# Refining a nanobody against a DjlA N-terminal domain

The surface covered by this nanobody was largely helical, with acidic and basic side chains surrounding a few hydrophobic ones and a loop along one edge. It belonged to the target, a co-chaperone DjlA N-terminal domain-containing protein from the PVC group of bacteria. Every structure and binding effect described here was computed, not measured.

Target sequence: MTHVKNLSSDQKKCHLRNLTALAMKDGKLAQSERDLLEVIAREWGFSQKEMDAVAAHPNTIEFKIPGDPDARFHMLYDFIEMMIIDGELKNVERELCEAMTERLGFPQTAIRTIINGILEGNRNLSDPDDIRAGLRRKILGH

Starting nanobody: DVQLQASGGGSVQAGGSLRLSCVASQNISRFRFMGWYRQVPGSQRERVALISKRPSIYAGSVEGRFTISRDNAKNSIYLQMNNLKPEDSAVYYCRALVGGIYWGQGTQVTVSS

A model of the two together, with the target as the first chain:
Amino acid sequence: MTHVKNLSSDQKKCHLRNLTALAMKDGKLAQSERDLLEVIAREWGFSQKEMDAVAAHPNTIEFKIPGDPDARFHMLYDFIEMMIIDGELKNVERELCEAMTERLGFPQTAIRTIINGILEGNRNLSDPDDIRAGLRRKILGH
Amino acid sequence: DVQLQASGGGSVQAGGSLRLSCVASQNISRFRFMGWYRQVPGSQRERVALISKRPSIYAGSVEGRFTISRDNAKNSIYLQMNNLKPEDSAVYYCRALVGGIYWGQGTQVTVSS
């Protein structure tokens, strides 16, 4: 989580808002998506109270994406992990993923690379932190 | 493939304690998260507690009474349930996210008034 420690509170809240919106795309959170959202939010340092506040008042959250590409990669990784938790990528999810990928400043080829890396790493029971770090190196070149 | 084996359920009077165990067939130190869920007939499964590398997450109704823990050497997680109430009666399931979502078989907890 080194890359997220230097982010402002507003940048972190923006990420949480975006993940919450993805999880509620049909107006309802599936249990798997809710559980993963809360795990990710705790990794970003949010309490349950802060998570509830963001979910209740998303319109108060300013759009703020970090300049640091490592932090932006982490945001993209979390977004894709949430999207594929149920194992199937639908057209609506692809459109949302393509938009977020562009907004975070990554080529569209990053989507398939990250999806395949997560699926392969999970099948091999790799440490989730190692999966993300390996994909970061592959996509950012360092 | 991951198999999860839950155990430790039983009958207890209100105010009593039980400890549930869940053993995984694989190294749990690499799992994204594990957790305990419970289900009353006719209802959806309800999250009780989650454990990952960060502080554990609890349902509000059990916070302060239940404690989730893990033992990586035994590939196990546990749920210590104290001050049990009749509304805690349910079938309890363990769950893991590790490349897919895996569920254990349930273990019945019954709390009498």
């Amino acid at each position: 989580m080194t890359h997220v420690k230097n982010l402002s509170s507003d940048q972190k809240k923006c990420h949480l808002r975006n993940l919450t919106a993805l999880a509620m795309k049909d107006g309802k959170l599936a249990q798997s998506e809710r559980d993963l959202l809360e795990v990710i939010a705790r990794e970003w340092g949010f309490s349950q109270k802060e998570m509830d506040a963001v979910a209740a008042h998303p319109n108060t959250i300013e759009f703020k994406i970090p300049g640091d590409p490592d932090a932006r990669f982490h945001m993209l990784y979390d977004f894709i992990e949430m999207m594929i938790i149920d194992g199937e990528l639908k057209n609506v999810e692809r459109e949302l993923c393509e938009a977020m990928t562009e907004r975070l400043g990554f080529p569209q080829t990053a989507i398939r690379t990250i999806i395949n890396g997560i699926l392969e790493g999970n099948r091999n029971l790799s440490d989730p932190d190692d999966i993300r770090a390996g994909l970061r190196r592959k996509i950012l070149g360092h | 493939d991951v198999q999860l084996q839950a155990s430790g359920g039983g009958s207890v009077q209100a105010g009593g304690s039980l400890r549930l165990s869940c053993v995984a067939s694989q190294n749990i130190s690499r799992f994204r998260f594990m957790g305990w869920y419970r289900q009353v007939p006719g209802s959806q499964r309800e999250r009780v507690a989650l454990i990952s590398k960060r502080p554990s997450i609890y349902a509000g109704s059990v916070e302060g009474r239940f404690t989730i823990s893990r033992d990586n050497a035994k590939n196990s997680i546990y749920l210590q349930m104290n001050n049990l109430k009749p509304e805690d009666s349910a079938v309890y399931y363990c769950r893991a996210l590790v490349g897919g979502i895996y569920w254990g078989q349930g273990t019945q907890v019954t709390v009498s008034s």

Residues are numbered sequentially along each chain, without an antibody numbering scheme. Replacements always refer to the binder. Each candidate was built from and compared with the baseline, the best design up to that point.

## 1. L97V

The L97V variant was predicted to be a far better binder than the starting design and became the baseline. In CDR3, L97 had packed against target I85, which the shorter valine only grazed, while binder I57 gained packing on target V39. The smaller side chain may have let the binder settle more comfortably against the helices.

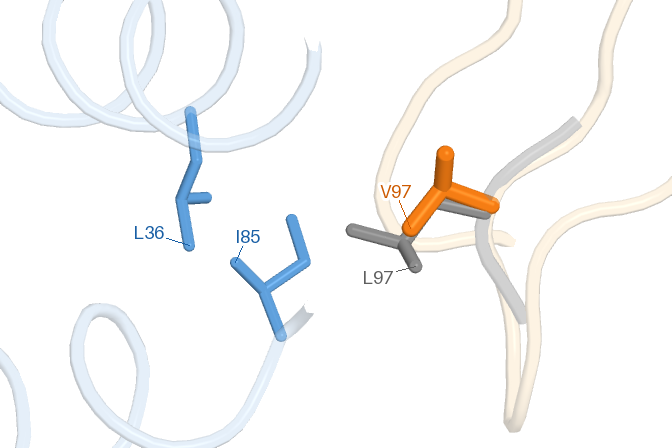
L97V near target L36 and I85, with the old side chain gray, the new one orange and target residues blue. Throughout, dashed lines are the polar contacts of just the one model drawn; some don't hold up in repeat predictions, and the text doesn't count them.

## 2. S52N

Predicted binding deteriorated sharply after S52N. The CDR2 serine had only brushed target V39, whereas asparagine formed a hydrogen bond to target E43. That bond did not explain the loss; perhaps the larger side chain fitted poorly here.

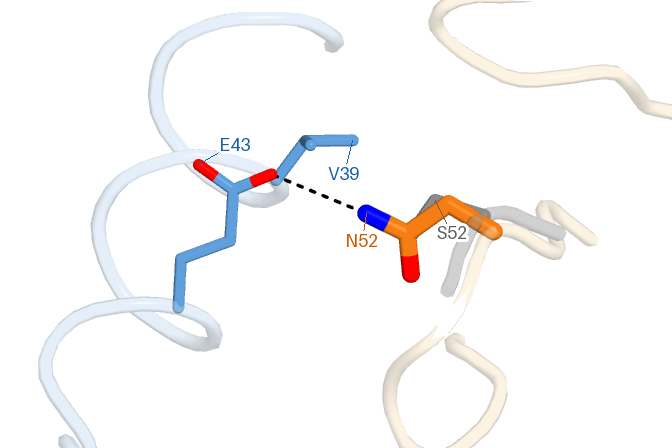
S52N with target V39 and E43.

## 3. S29N

The S29N variant was expected to bind on par with the baseline and was not retained. In CDR1, serine had no persistent target contact, and asparagine barely reached target D127 and P128. Binder R30 and R54 lost packing on target D127 and R42, respectively, at no evident cost.

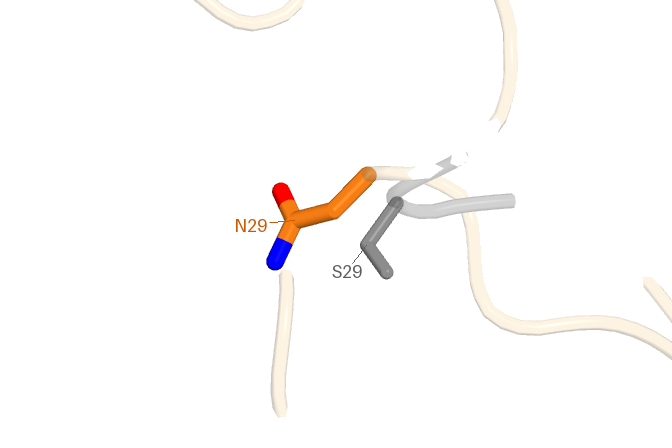
S29N, with no target residue close enough to be drawn.

## 4. K53R+R54L+V97L

The K53R+R54L+V97L variant was a worse predicted binder than the baseline. In CDR2, K53 had formed salt bridges with target D127 and D129, but arginine kept only the latter. L54 packed on target R42 and E43 as R54 had, and the restored L97 packed on target L36 and I85. Several CDR1 contacts with the target loop disappeared. Undoing L97V plausibly contributed, although the three effects could not be separated.

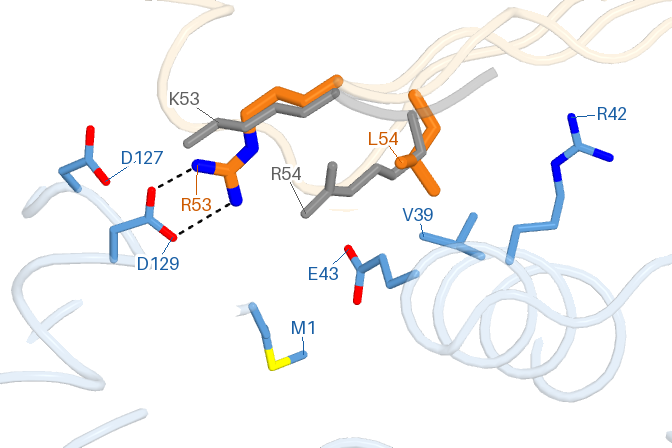
R54L and K53R with target M1, V39, R42, E43, D127 and D129.

## 5. R32I+F33L+R54A

Modelled binding fell steeply after R32I+F33L+R54A, and no reliable arrangement of the complex emerged. In the baseline's CDR1, R32 had formed salt bridges with target E43 and E81, and F33 had rested on target D35, L36 and V39. R54 had packed on target R42 and E43. Removing two positive charges and an aromatic ring together probably took away too much support.

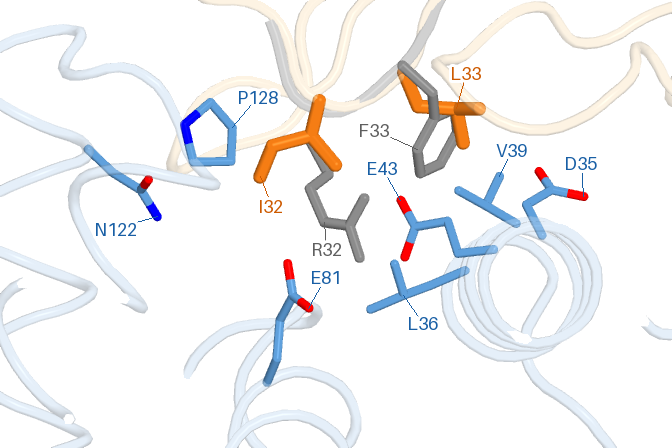
R32I and F33L laid onto the earlier design's pose, near target D35, L36, V39, E43 and E81.

## 6. P55A

The P55A variant was expected to bind much more strongly than the baseline and took its place. The CDR2 proline had scarcely met target R42, whereas alanine packed on both R42 and E43. Binder S52 gained a hydrogen bond to target E43, and binder R54 gained salt bridges to target E43 and D129, although some CDR1 packing was lost. Proline restricts the backbone, so its removal may have freed CDR2 to reach these acidic partners.

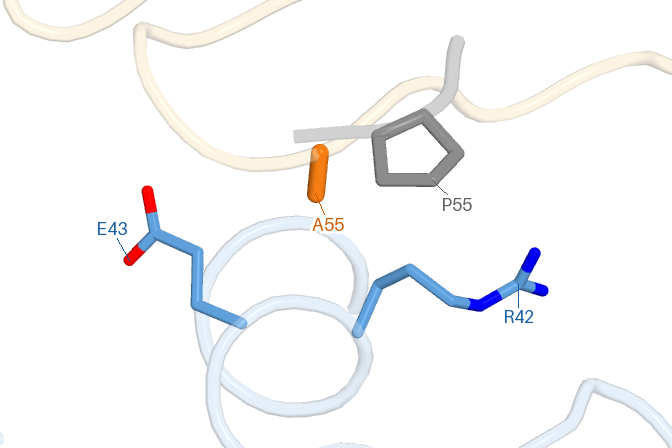
P55A with target R42 and E43.

## 7. S29N+S56T+I101S

The S29N+S56T+I101S variant was predicted to be a better binder than the baseline, and all three replacements were carried forward. Before and after, these positions only skimmed the target: 29 at D127 and P128, 56 at R42, and 101 at S32. Binder V98 gained packing on target N122, while binder R30 lost a hydrogen bond to the backbone of target L125. These shifts offered no clear explanation, and S29N alone had been neutral on an earlier baseline.

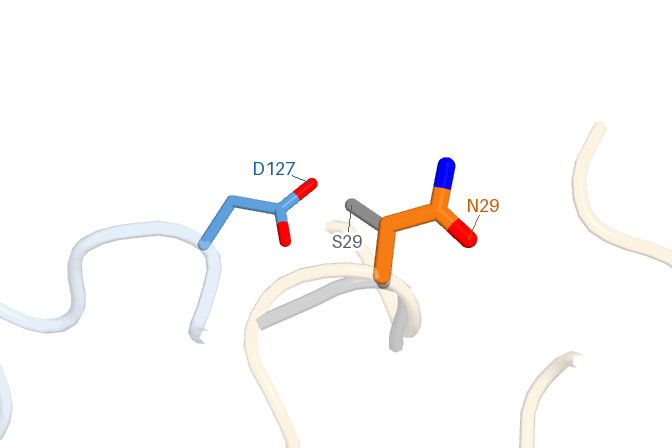
S29N beside target D127.

## 8. N29S+R54L+V98G

Computed binding deteriorated after N29S+R54L+V98G. Position 29 remained peripheral. Leucine at 54 still packed on target E43 but could not reproduce the arginine's salt bridges to E43 and D129. Glycine at 98 gave up packing on target N122, and binder R95 lost its hydrogen bond to target S32. The missing salt bridges were a likely cause, though not an isolated one.

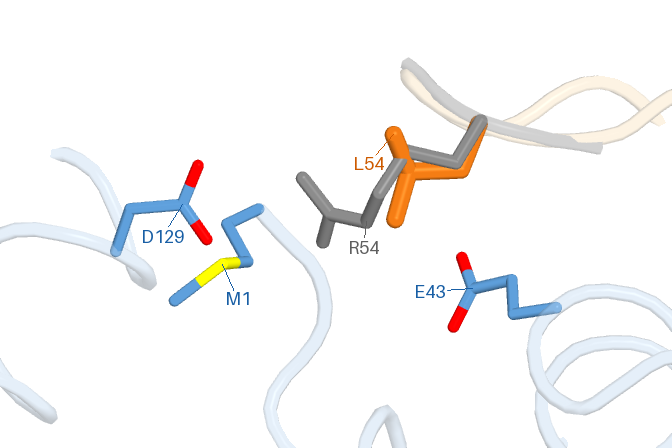
R54L with target M1, E43 and D129.

## 9. S52L

The S52L variant was expected to bind far more weakly than the baseline. Leucine traded the serine's hydrogen bond to target E43 for packing on target V39, and binder R54 lost both salt bridges. Since polar asparagine had also fared badly here, size was the likelier problem: a larger residue may have displaced CDR2.

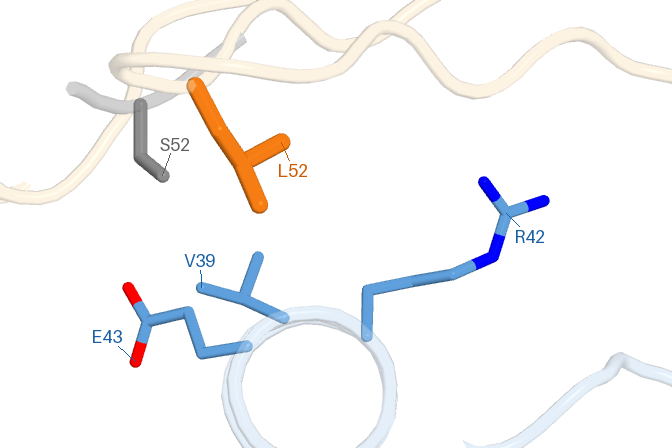
S52L with target V39, R42 and E43.

## 10. V98Y

The V98Y variant was predicted to be about as good a binder as the baseline, which stayed in place. In CDR3, valine had packed on target N122. Tyrosine also reached target I118 and P128 and hydrogen-bonded to target E81. The broader contact brought no evident gain, possibly because burying polar groups carries its own cost.

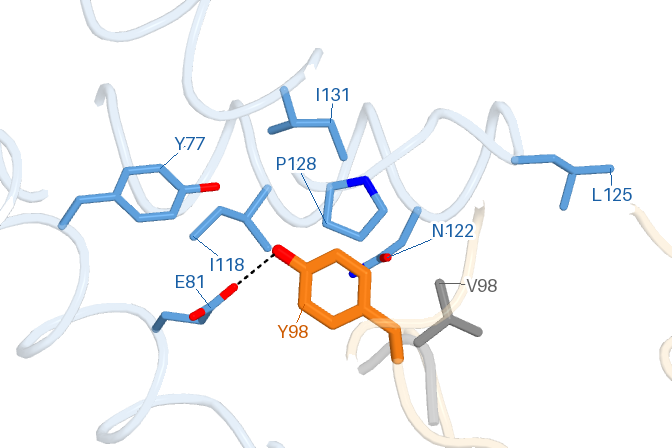
V98Y with target residues including E81, I118, N122 and P128.

## 11. R95H+G99S+S101G

Predicted binding remained comparable after R95H+G99S+S101G, and the baseline was kept. In CDR3, R95 had made a hydrogen bond to target S32 and a salt bridge to target D35; histidine made no lasting contact. S99 lightly touched target I84, I85 and N122, and G101 lost the serine's slight contact with target S32. R95 thus seemed dispensable in this combination, perhaps because framework residues Y37 and R47 of the binder also engaged target D35.

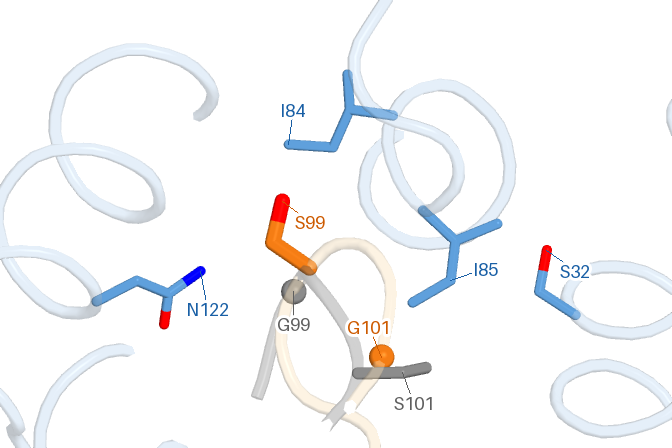
G99S and S101G with target S32, I84, I85 and N122.

## 12. N29R+R32N+R54I

The N29R+R32N+R54I variant was expected to show much weaker binding than the baseline. R29 found no stable partner. N32 merely brushed target L36, V39 and E43, without the arginine's salt bridges to E43 and E81, and I54 kept only packing on target E43. Binder K53 also lost its bridges to target D127 and D129. The collapse of this charged network probably explained the decline.

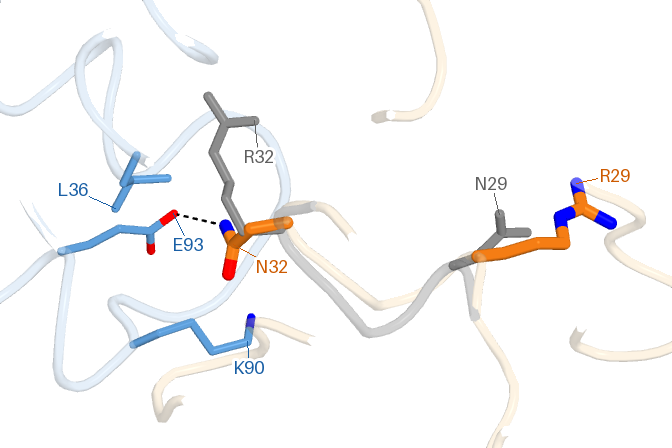
R32N and N29R, with the old binder laid onto the new pose, near target L36, K90 and E93.

## 13. N29R

The N29R variant matched the baseline in predicted binding and was not adopted. Like asparagine, arginine barely reached target D127 and P128, and it formed no salt bridge. This pointed to the replacements at 32 and 54 as the source of the previous candidate's loss.

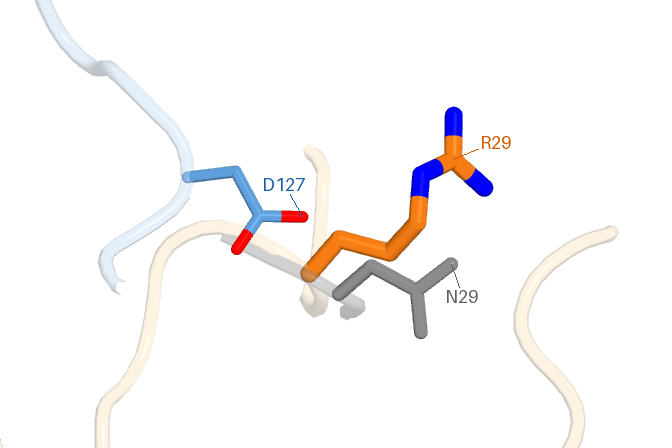
N29R beside target D127.

## 14. V98L

Modelled binding remained comparable after V98L, leaving the baseline unchanged. Leucine kept the packing on target N122 and extended it to L125, while binder R30 regained its hydrogen bond to the backbone of target L125. As with tyrosine, there appeared to be room for a larger side chain but little reward.

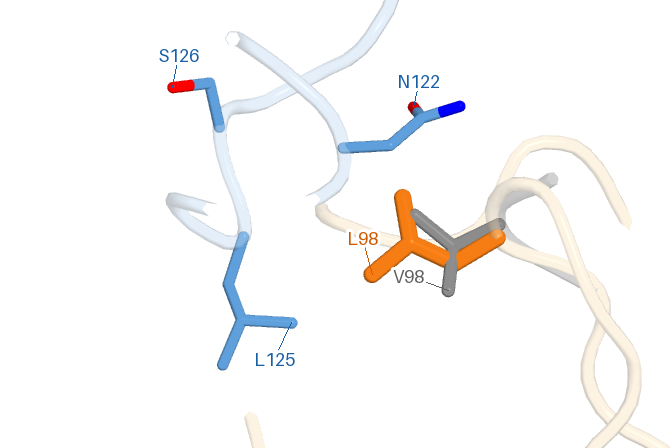
V98L with target N122, L125 and S126.

## 15. G99N

The G99N variant was expected to bind on par with the baseline and was set aside. The CDR3 glycine had grazed target I85 and N122. Asparagine hydrogen-bonded to the backbone of target I84, and binder G100 formed a backbone hydrogen bond with target I85. These bonds may simply have replaced equivalent ones to water.

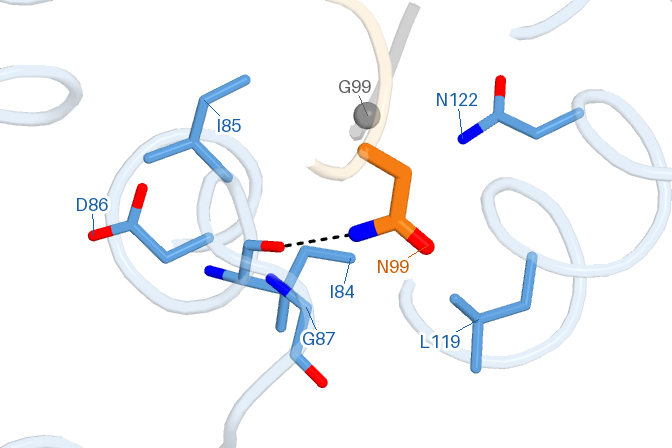
G99N with target residues including I84, I85 and N122.

## 16. L50F+V98S+G99A

The L50F+V98S+G99A variant was as good a predicted binder as the baseline, which again stood. In CDR2, phenylalanine covered target D35 and V39 just as leucine had. S98 replaced packing on target N122 with hydrogen bonds, and A99 packed on that same residue. Binder R47 lost its salt bridge to target D35, while binder R30 and G100 gained hydrogen bonds. Gains and losses may have cancelled.

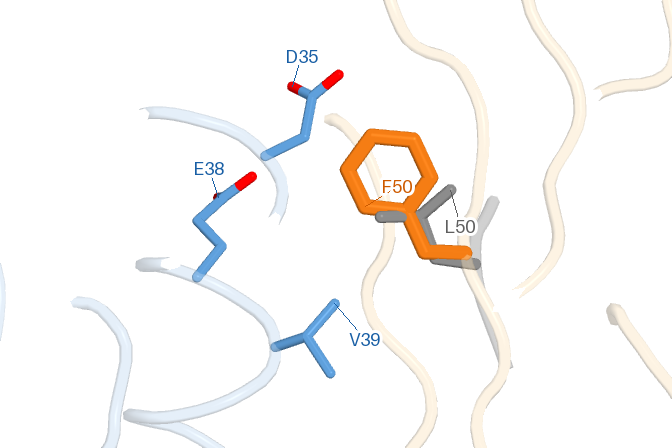
L50F with target D35, E38 and V39.

## 17. N29A+R32N+R95Y

Predicted binding deteriorated greatly after N29A+R32N+R95Y. A29 made no persistent contact. N32 lost the arginine's salt bridges to target E43 and E81 and instead hydrogen-bonded to target E93, suggesting a shifted pose. Y95 met target D35 through packing and a hydrogen bond in place of a salt bridge, and binder R54 lost its bridge to target D129. Because positions 29 and 95 had tolerated other replacements, R32N was the leading suspect.

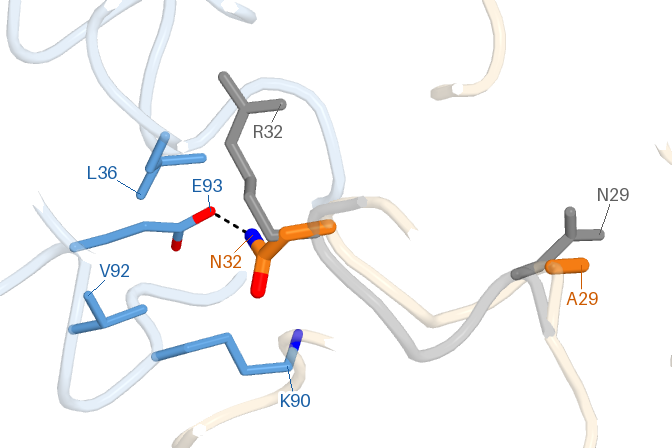
R32N and N29A, with the old binder laid onto the new pose, near target L36, K90, V92 and E93.

## The resulting design

The best design overall was candidate 7, which carried S29N+P55A+S56T+L97V+I101S. It had a confidently modelled interface and was predicted to bind far better than the starting nanobody.

Final sequence: DVQLQASGGGSVQAGGSLRLSCVASQNINRFRFMGWYRQVPGSQRERVALISKRATIYAGSVEGRFTISRDNAKNSIYLQMNNLKPEDSAVYYCRAVVGGSYWGQGTQVTVSS

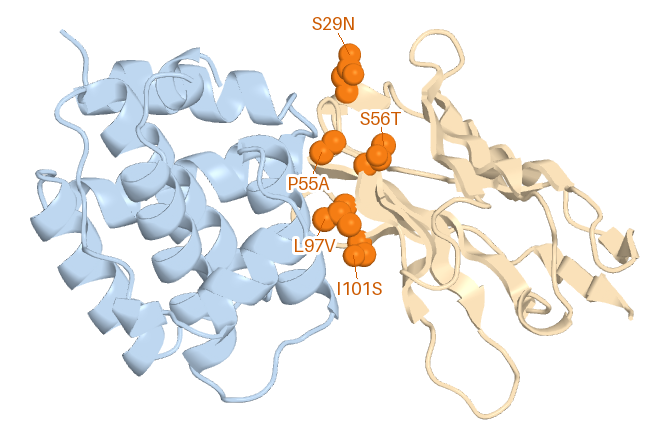
The final complex, with the target pale blue, the binder pale orange and side chains that differ from the start as orange spheres.

## What this target wants from a binder

The predictions favored positive charges facing the target's acidic residues: binder R32 against E43 and E81, K53 against D127 and D129, and R54 against E43 and D129. Every candidate that replaced R32 or R54 fared worse, although neither was changed alone. Beside this network, binder F33, L50 and I57 supplied hydrophobic packing around target V39, while binder Y37 and R47 held target D35.

Modest side chains were favored at three binder positions: serine at 52, alanine rather than proline at 55, and valine rather than leucine at 97, next to target I85. Positions 29, 98 and 99 accepted varied residues, but extra contacts there did not improve predicted binding. The changes the predictions argued against most were enlarging position 52 and stripping the charges from positions 32 and 54.